# Shaping a nanobody against chemotaxis protein CheW

Target, CheW from Myxococcota: MPEALIDVLLLEVDGRRIGLPASLVVEVLPSAAVEPLPDAPPAVEGVLNVRGEVLPVISMRHRLGMPPRSPTVDDHLVRVESGGRHLLLRVDRALDLIGVDPWRLRELDAARGAVATPEGTLVVQDAERFLTVEELETLDL

Starting nanobody: DVQLQASGGGSVQAGGSLRLSCVASQNLSIKTREGWYRQVPGSQRERVALIWLNATFYAGSVEGRFTISRDNAKNSIYLQMNNLKPEDSAVYYCRADDGEVYWGQGTQVTVSS

Predicted starting complex, target first:
Amino acid sequence: MPEALIDVLLLEVDGRRIGLPASLVVEVLPSAAVEPLPDAPPAVEGVLNVRGEVLPVISMRHRLGMPPRSPTVDDHLVRVESGGRHLLLRVDRALDLIGVDPWRLRELDAARGAVATPEGTLVVQDAERFLTVEELETLDL
Amino acid sequence: DVQLQASGGGSVQAGGSLRLSCVASQNLSIKTREGWYRQVPGSQRERVALIWLNATFYAGSVEGRFTISRDNAKNSIYLQMNNLKPEDSAVYYCRADDGEVYWGQGTQVTVSS
């Protein structure tokens, strides 16, 4: 039997398409004001209270080494779960939910959790790759 | 076994509005992919709108004119269709996908010049 397609949330960051396995996604939120966190790692914009849960907000532009841009009201915050932790990822847009051949996903997993396809899509396999172990320990969340 | 009941179709003049409703027979997980498709005779069904985890996605031909929404308390999704055009005439179907695919029966939308 052929393997079933893997659902991937297609995102946009600095004009590039980023794929995130749907199994990691808890919810998609509109942009919101983020409370700054003193001495946070550079990729961490601060924190946001989501229905009583205080979650770190990660700049995907910074994590992916893209040119900085001030957050806008049109951004989206993607809540992800990995290893029992929840994080919010700031992205420019949520574009679509698509099915991806598992072989393509395995091929993309070879780089630092993301590989560009000929269409320019980067697929991120693990939300924990957006923060290092040291960064997670600093947040103490 | 989920059953979907679509309603709200009808005839309207160009520039008008209609609101479609789709009621599920039981609660669906927030992770269920729910959406609206349409079909013109002789063509394949095309996705018009999708809602998943509160994110919404639209076909380019309807973006800015159509709005999908979900009311969890009523196990329902809606499609608000504004500024309707004759090319929007089709049979509209709601769809839910939680690993199993469910289709509602069609509801006809007819937009006259």
């Amino acid at each position: 039997m052929p393997e079933a397609l893997i659902d991937v949330l297609l995102l946009e960051v600095d004009g590039r398409r980023i794929g995130l396995p749907a199994s990691l996604v808890v919810e998609v939120l509109p942009s919101a004001a983020v409370e700054p966190l003193p001495d946070a790692p550079p990729a961490v914009e601060g924190v946001l209270n989501v229905r009583g849960e205080v979650l770190p907000v990660i700049s995907m532009r910074h994590r992916l080494g893209m040119p900085p841009r001030s957050p806008t009201v049109d951004d989206h915050l993607v809540r992800v779960e990995s290893g029992g932790r929840h994080l919010l990822l700031r992205v420019d847009r949520a574009l679509d939910l698509i099915g991806v051949d598992p072989w393509r996903l395995r091929e993309l997993d070879a780089a630092r959790g993301a590989v560009a396809t000929p269409e320019g899509t980067l697929v991120v396999q693990d939300a924990e790759r957006f923060l290092t172990v040291e960064e997670l320990e600093t947040l103490d969340l | 076994d989920v059953q979907l009941q679509a309603s709200g179709g009808g005839s309207v003049q160009a520039g008008g509005s209609l609101r479609l409703s789709c009621v599920a027979s039981q609660n669906l997980s927030i992770k269920t992919r729910e959406g609206w498709y349409r079909q013109v005779p002789g063509s394949q069904r095309e996705r018009v709108a999708l809602i998943w985890l509160n994110a919404t996605f639209y076909a380019g031909s309807v973006e800015g004119r159509f709005t999908i929404s979900r009311d969890n308390a009523k196990n329902s999704i809606y499609l608000q269709m504004n500024n309707l055009k004759p090319e929007d005439s089709a049979v509209y179907y709601c769809r839910a996908d939680d690993g199993e695919v469910y289709w509602g029966q069609g509801t006809q939308v007819t937009v006259s010049s």

The site is a stretch of β-strands and adjoining residues where hydrophobic side chains, including CheW Leu9, Val25, Val28 and Leu97, lie among acidic ones. The nanobody covers it mainly with its CDR2 loop. Trp52 rests against target Leu9, Ala22, Val25 and Leu97, and Phe57 against target Ala94, Leu95 and Asp96. Leu53 runs along target Val25 to Glu27 and forms a backbone hydrogen bond with target Val28, which binder Ala55 also touches. Arg33 in CDR1 forms a salt bridge with target Asp7, as does framework Arg47 with target Asp96.

Both chains are numbered sequentially, with no antibody scheme, and residues belong to the binder unless marked as the target's. Nothing here has been assayed: all structures and effects on binding are a model's predictions. Each trial mutates the baseline, the best design so far.

## Trial 1: Leu53→Phe, Asn54→Gly, Phe57→Leu

Predicted affinity decreases sharply with these CDR2 mutations. The variant has no reliable pose, so only the old contacts offer clues. Leucine may cover target Ala94 to Asp96 less well than a flat ring does, and glycine may loosen the loop.

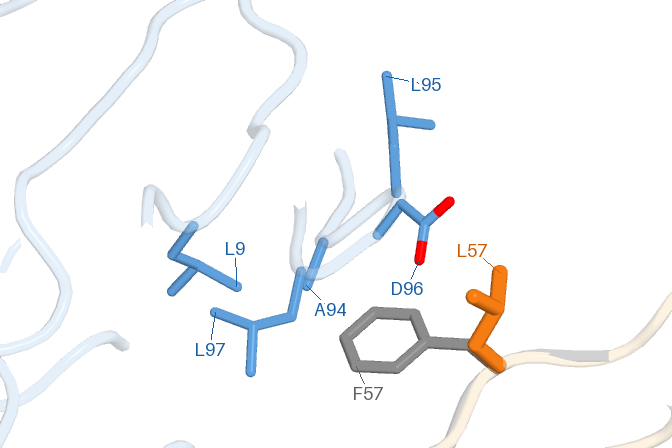
Phe57→Leu overlaid on the baseline pose near target Ala94 to Leu97, with the old side chain gray, the new one orange and target residues blue. Only one of the repeated predictions is pictured each time, with dashes for its possible hydrogen bonds; a bond that most other predictions lack is treated as absent in the text.

## Trial 2: Leu53→Ile, Asn54→Asp, Phe57→Tyr

This chemically conservative set is computed to be strongly unfavorable, and its placement is uncertain. Asn54 only grazes target Val28, but an aspartate there could be repelled by nearby target Glu27. Altered branching at 53 or the added hydroxyl at 57 could equally disturb packing.

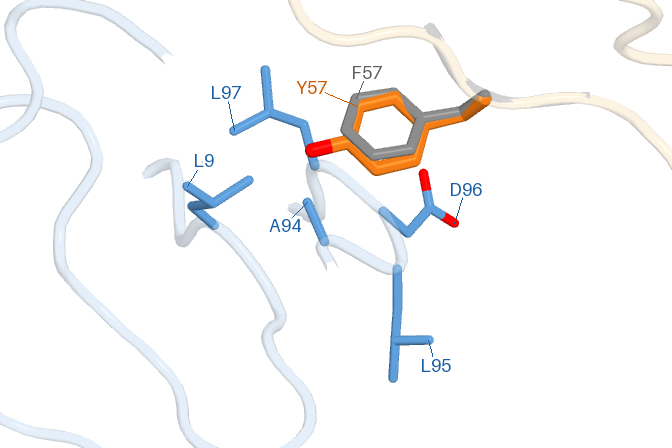
Phe57→Tyr overlaid on the baseline pose, with target Leu9 and Ala94 to Leu97.

## Trial 3: Lys31→Tyr, Trp52→Phe, Phe57→Pro

The variant is a far poorer predicted binder, with no dependable pose. Lys31 in CDR1 has no steady contact to lose, whereas both aromatic residues lie on the target. Proline removes an aromatic face and constrains the backbone, a plausible cause that this trial cannot isolate.

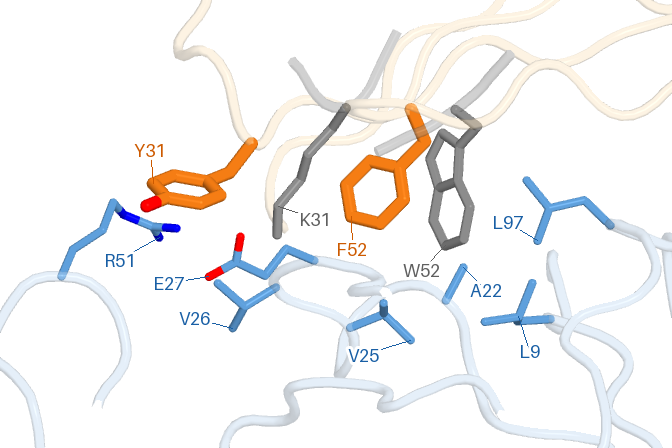
Trp52→Phe and Lys31→Tyr, with target residues including Leu9, Ala22, Val25 and Leu97.

## Trial 4: Trp52→Phe, Asn54→Ile, Phe57→Asn

Together these mutations greatly decrease predicted affinity. The model cannot settle on a complex. Small, polar asparagine probably makes a weak substitute for the ring lying across target Ala94 to Asp96, although the other changes may contribute.

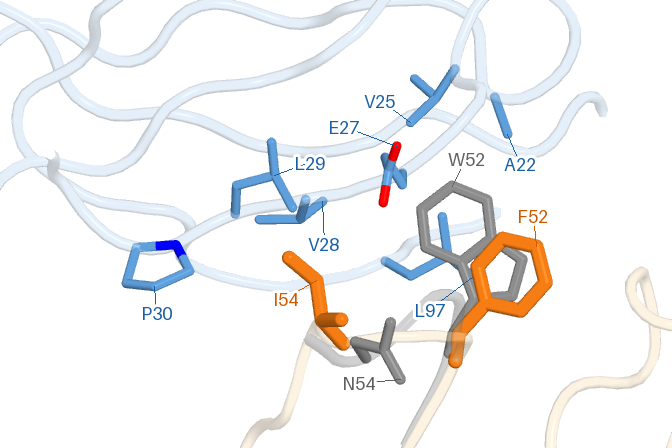
Trp52→Phe and Asn54→Ile overlaid on the baseline pose, near target Ala22, Val25, Val28 and Leu97.

## Trial 5: Leu53→Arg, Ala55→Val, Phe57→Trp

Enlarging these CDR2 side chains is computed to be highly unfavorable. No trustworthy pose emerges. All three original residues already touch CheW, so crowding may outweigh any attraction between the new arginine and target Glu27.

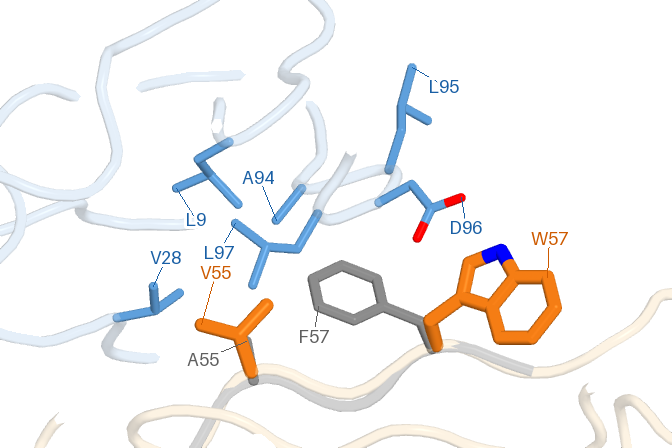
Phe57→Trp and Ala55→Val overlaid on the baseline pose, near target Leu9, Val28 and Ala94 to Leu97.

## Trial 6: Arg33→Gln, Leu50→Ser, Trp52→Lys

A much poorer predicted binder results, and its position is unresolved. Glutamine cannot keep the salt bridge to target Asp7, and serine shortens a CDR2 residue that only brushes target Leu97. Lysine would bring a charge to the hydrophobic patch under Trp52, which is likely to be costly.

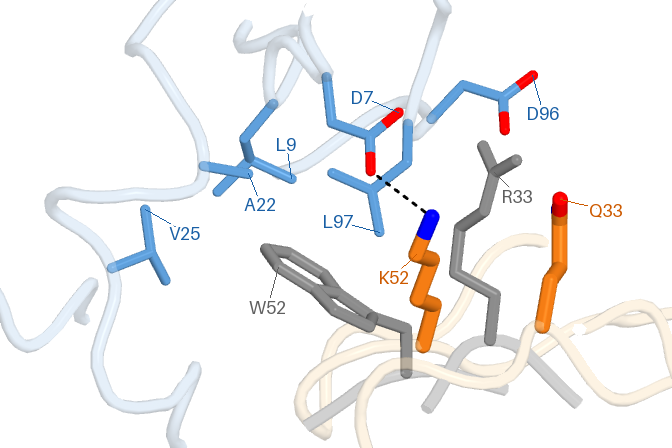
Trp52→Lys and Arg33→Gln, near target Asp7, Leu9, Ala22, Val25 and Leu97.

## Trial 7: Trp52→Leu, Leu53→Phe, Phe57→Ile

Predicted affinity decreases steeply, leaving no credible pose. The side chains all remain hydrophobic, but positions 52 and 57 lose their rings while 53 gains one. This suggests that the site discriminates by shape as well as polarity.

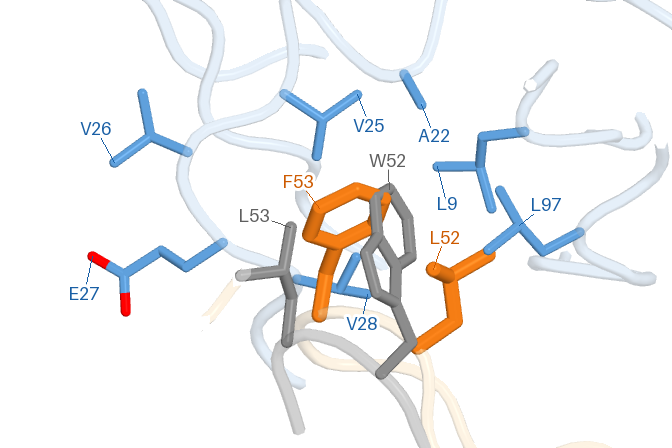
Trp52→Leu and Leu53→Phe overlaid on the baseline pose, with target Leu9, Ala22, Val25 to Val28 and Leu97.

## Trial 8: Arg33→Pro, Ala55→Leu, Glu100→Leu

Predicted affinity increases, and all three mutations enter the baseline. Pro33 gives up the salt bridge to target Asp7 but still touches target Leu97. Leu55 keeps the contact with target Val28 and extends to target Ala94. Position 100, in CDR3, has no steady contact before or after, though shedding a negative charge may help near an acidic site.

Elsewhere, Arg47 and Asn54 gain hydrogen bonds to the backbone of target Leu97 and Val28, respectively. Phe57 shifts from target Ala94 toward target Leu97, and Leu53 draws away from target Val25. The benefit may come from this general readjustment, and no single mutation can be credited.

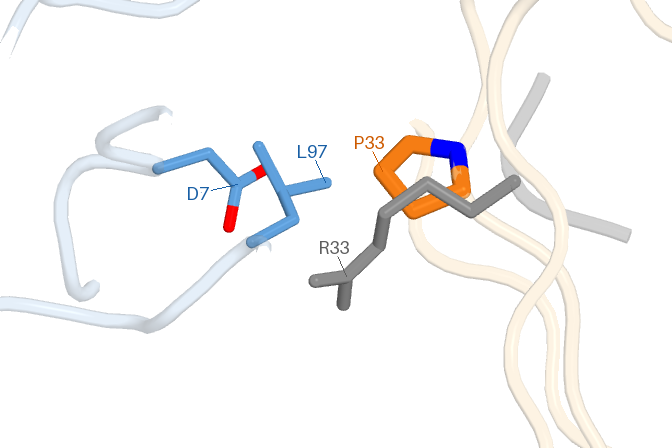
Arg33→Pro beside target Asp7 and Leu97.

## Trial 9: Trp52→Phe, Leu53→Val, Asp97→Ser

This variant is a better predicted binder and becomes the baseline. Phe52 meets the same hydrophobic residues as tryptophan, while Val53 settles against target Val26 and Glu27, which leucine was by now only skimming. In CDR3, Ser97 replaces a carboxylate close to target Asp7 with a hydrogen bond to it, plausibly turning repulsion into attraction.

Lys31 also gains a hydrogen bond to the backbone of target Ser23, Pro33 meets target Asp7, and Val101 meets target Leu5. Since Phe52 is accommodated here, the losses in trials 3 and 4 probably reflect its companion mutations or the earlier baseline.

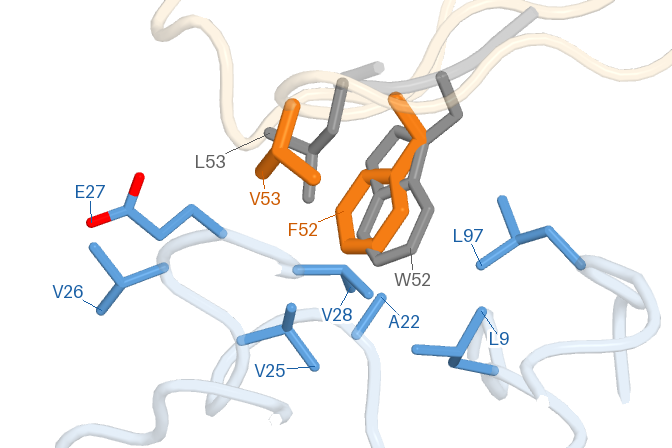
Trp52→Phe and Leu53→Val, with target Leu9, Ala22, Val25 to Val28 and Leu97.

## Trial 10: Pro33→Arg, Phe52→Tyr, Phe57→Leu

The combination is computed to be strongly unfavorable, and the nanobody docks differently. Arg33 recovers its salt bridge. Tyr52 hydrogen-bonds to target Asp7 but leaves target Leu9 and Val25, while Leu57 trades target Leu95 and Leu97 for target Leu9 and Val28. The new polar contacts apparently fail to compensate for the displaced packing.

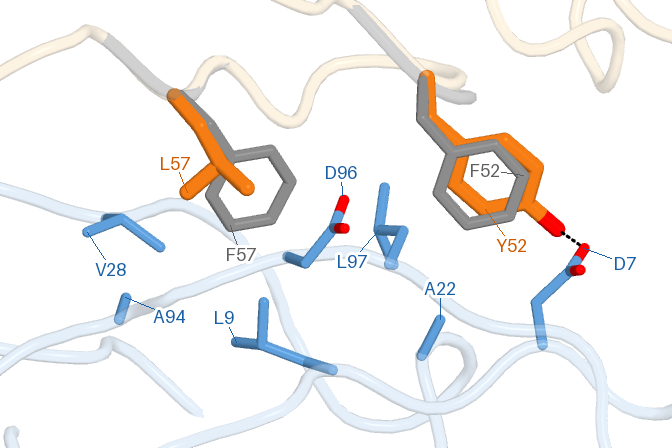
Phe57→Leu and Phe52→Tyr near target Asp7, Leu9, Val28 and Leu97, with the baseline overlaid on the variant's pose.

## Trial 11: Ile30→Val, Thr32→Val, Asp98→His

Predicted affinity is essentially unchanged, and the baseline stands. Positions 30 and 32 in CDR1 and 98 in CDR3 make no lasting contact with CheW in either design, which probably explains their tolerance.

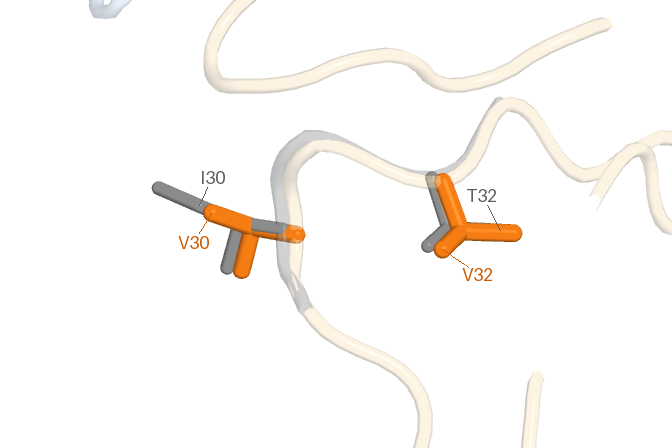
Ile30→Val and Thr32→Val, with no target residue near enough to draw.

## Trial 12: Phe52→Trp, Ser97→Asp, Leu100→Gly

Two reversions and a glycine give a far poorer predicted binder. Trp52 touches the same residues as phenylalanine, but Asp97 again sets a negative charge beside target Asp7. Leu100, which in the current baseline lies against target Pro2 and Ala4, loses that packing as glycine.

The contacts of Lys31, Pro33 and Val53 with target Ser23, Asp7 and Val26, respectively, also disappear, with Lys31 bonding instead to the backbone of target Val25. Repulsion and lost packing may both contribute.

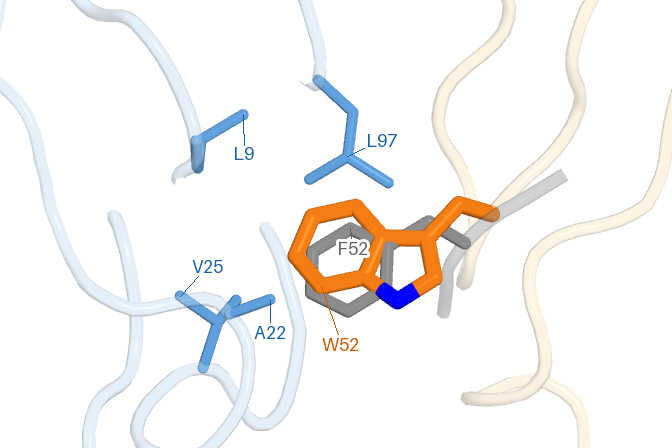
Phe52→Trp among target Leu9, Ala22, Val25 and Leu97.

## Trial 13: Phe52→Trp, Asn54→Tyr, Ser97→His

Here predicted affinity decreases greatly. His97 keeps a hydrogen bond to target Asp7 and also reaches the backbone of target Leu5, but Tyr54 loses the bond to the backbone of target Val28. Trp52 retains its neighbors, yet Lys31, Pro33 and Val53 lose the same contacts as in trial 12. The larger ring may displace them, though both trials also remove Ser97.

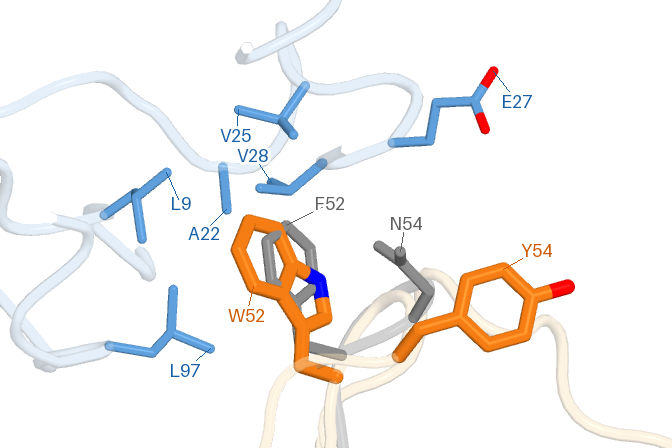
Phe52→Trp and Asn54→Tyr, near target Leu9, Ala22, Val25, Glu27, Val28 and Leu97.

## Trial 14: Lys31→Tyr, Phe52→Val, Asn54→His

These changes are computed to be very unfavorable, and no clear pose remains. Lys31 and Asn54 both hydrogen-bond to the CheW backbone in the baseline, and their replacements may not reproduce that geometry. Valine is probably too short to span the patch beneath Phe52.

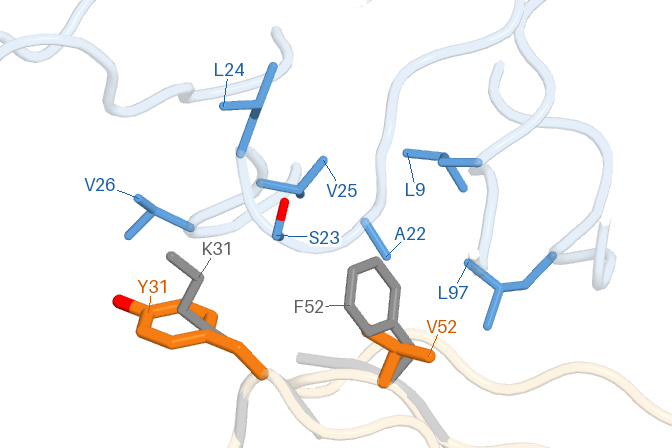
Lys31→Tyr and Phe52→Val overlaid on the baseline pose, with target Leu9, Ala22 to Val26 and Leu97.

## Trial 15: Leu55→Phe, Arg95→Gly, Gly99→Pro

The result is a much poorer predicted binder. Leu55 lies on target Leu9 and Val28, and phenylalanine exchanges the former for target His76 and Ala94. In CDR3, Arg95 has only a glancing contact to lose, but the backbone hydrogen bond between Gly99 and target Leu5 vanishes, along with Val101's packing on that residue. Proline, rigid and lacking an amide hydrogen, may prevent this backbone pairing.

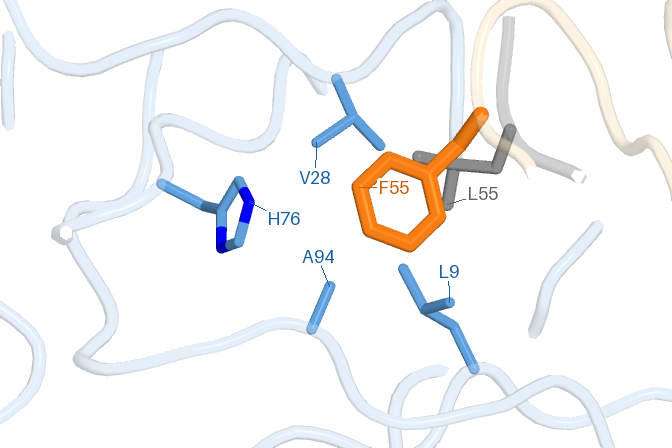
Leu55→Phe with target Leu9, Val28, His76 and Ala94.

## Trial 16: Pro33→Phe, Arg95→Ile, Ser97→Asn

A large decrease in predicted affinity follows, and the complex is poorly defined. Pro33 and Ser97 both meet target Asp7 in the baseline, so larger residues may crowd that spot. Arg95 scarcely reaches target Leu5, and its contacts say little about its role.

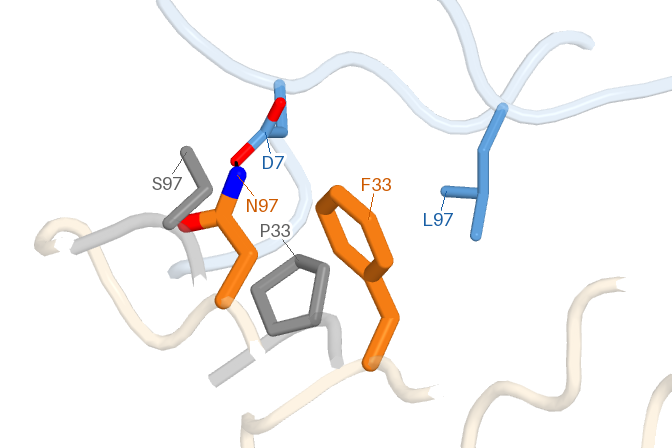
Pro33→Phe and Ser97→Asn beside target Asp7 and Leu97.

## Trial 17: Lys31→Leu, Phe57→Leu, Leu100→Pro

This set is computed to be highly unfavorable, with no convincing placement on CheW. A leucine side chain at 31 cannot hydrogen-bond to the backbone of target Ser23, and one at 57 removes the ring over target Leu95 to Leu97. Proline may also distort CDR3 where it meets target Pro2 and Ala4.

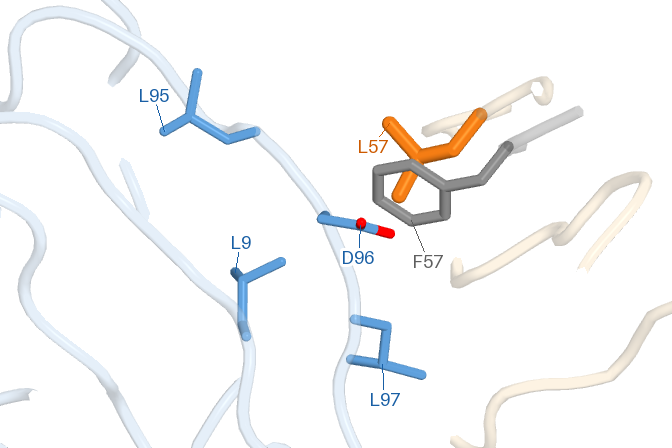
Phe57→Leu with target Leu9, Leu95, Asp96 and Leu97.

## The resulting design

The best design overall comes from trial 9: DVQLQASGGGSVQAGGSLRLSCVASQNLSIKTPEGWYRQVPGSQRERVALIFVNLTFYAGSVEGRFTISRDNAKNSIYLQMNNLKPEDSAVYYCRASDGLVYWGQGTQVTVSS

It carries Arg33→Pro, Trp52→Phe, Leu53→Val, Ala55→Leu, Asp97→Ser and Glu100→Leu. It is a far better predicted binder than the starting nanobody, although its interface is modelled with only moderate confidence.

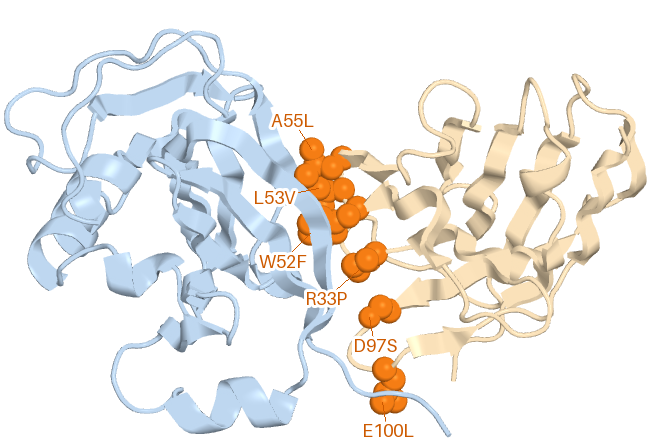
The final complex, with CheW pale blue, the nanobody pale orange and the side chains that differ from the start as orange spheres.

## What CheW wants from a binder

The predictions favor a closely fitted hydrophobic center supplied by CDR2. Phe52 covers target Leu9, Ala22, Val25 and Leu97, Phe57 lies over target Leu95 to Leu97, and aliphatic Val53 and Leu55 follow target Val26 to Val28. Compact Pro33 adjoins them, and the arginine salt bridge it replaces appears dispensable.

Around this center, they favor hydrogen bonds from Lys31, Arg47 and Asn54 to the CheW backbone, a positive charge at 47 facing target Asp96, and a small neutral donor, Ser97, facing target Asp7. CDR3 pairs with the target's N-terminal segment through the backbones of Gly99 and Val101, with hydrophobic packing from Leu100 and Val101.

The predictions argue against replacing Phe57, since every variant that does so fares far worse. They also disfavor sets that put an aliphatic or polar residue at 52, an acid at 97, proline at 99 or 100, or a substitute for Asn54. Because the mutations always come in groups, each of these preferences is an inference from combined effects.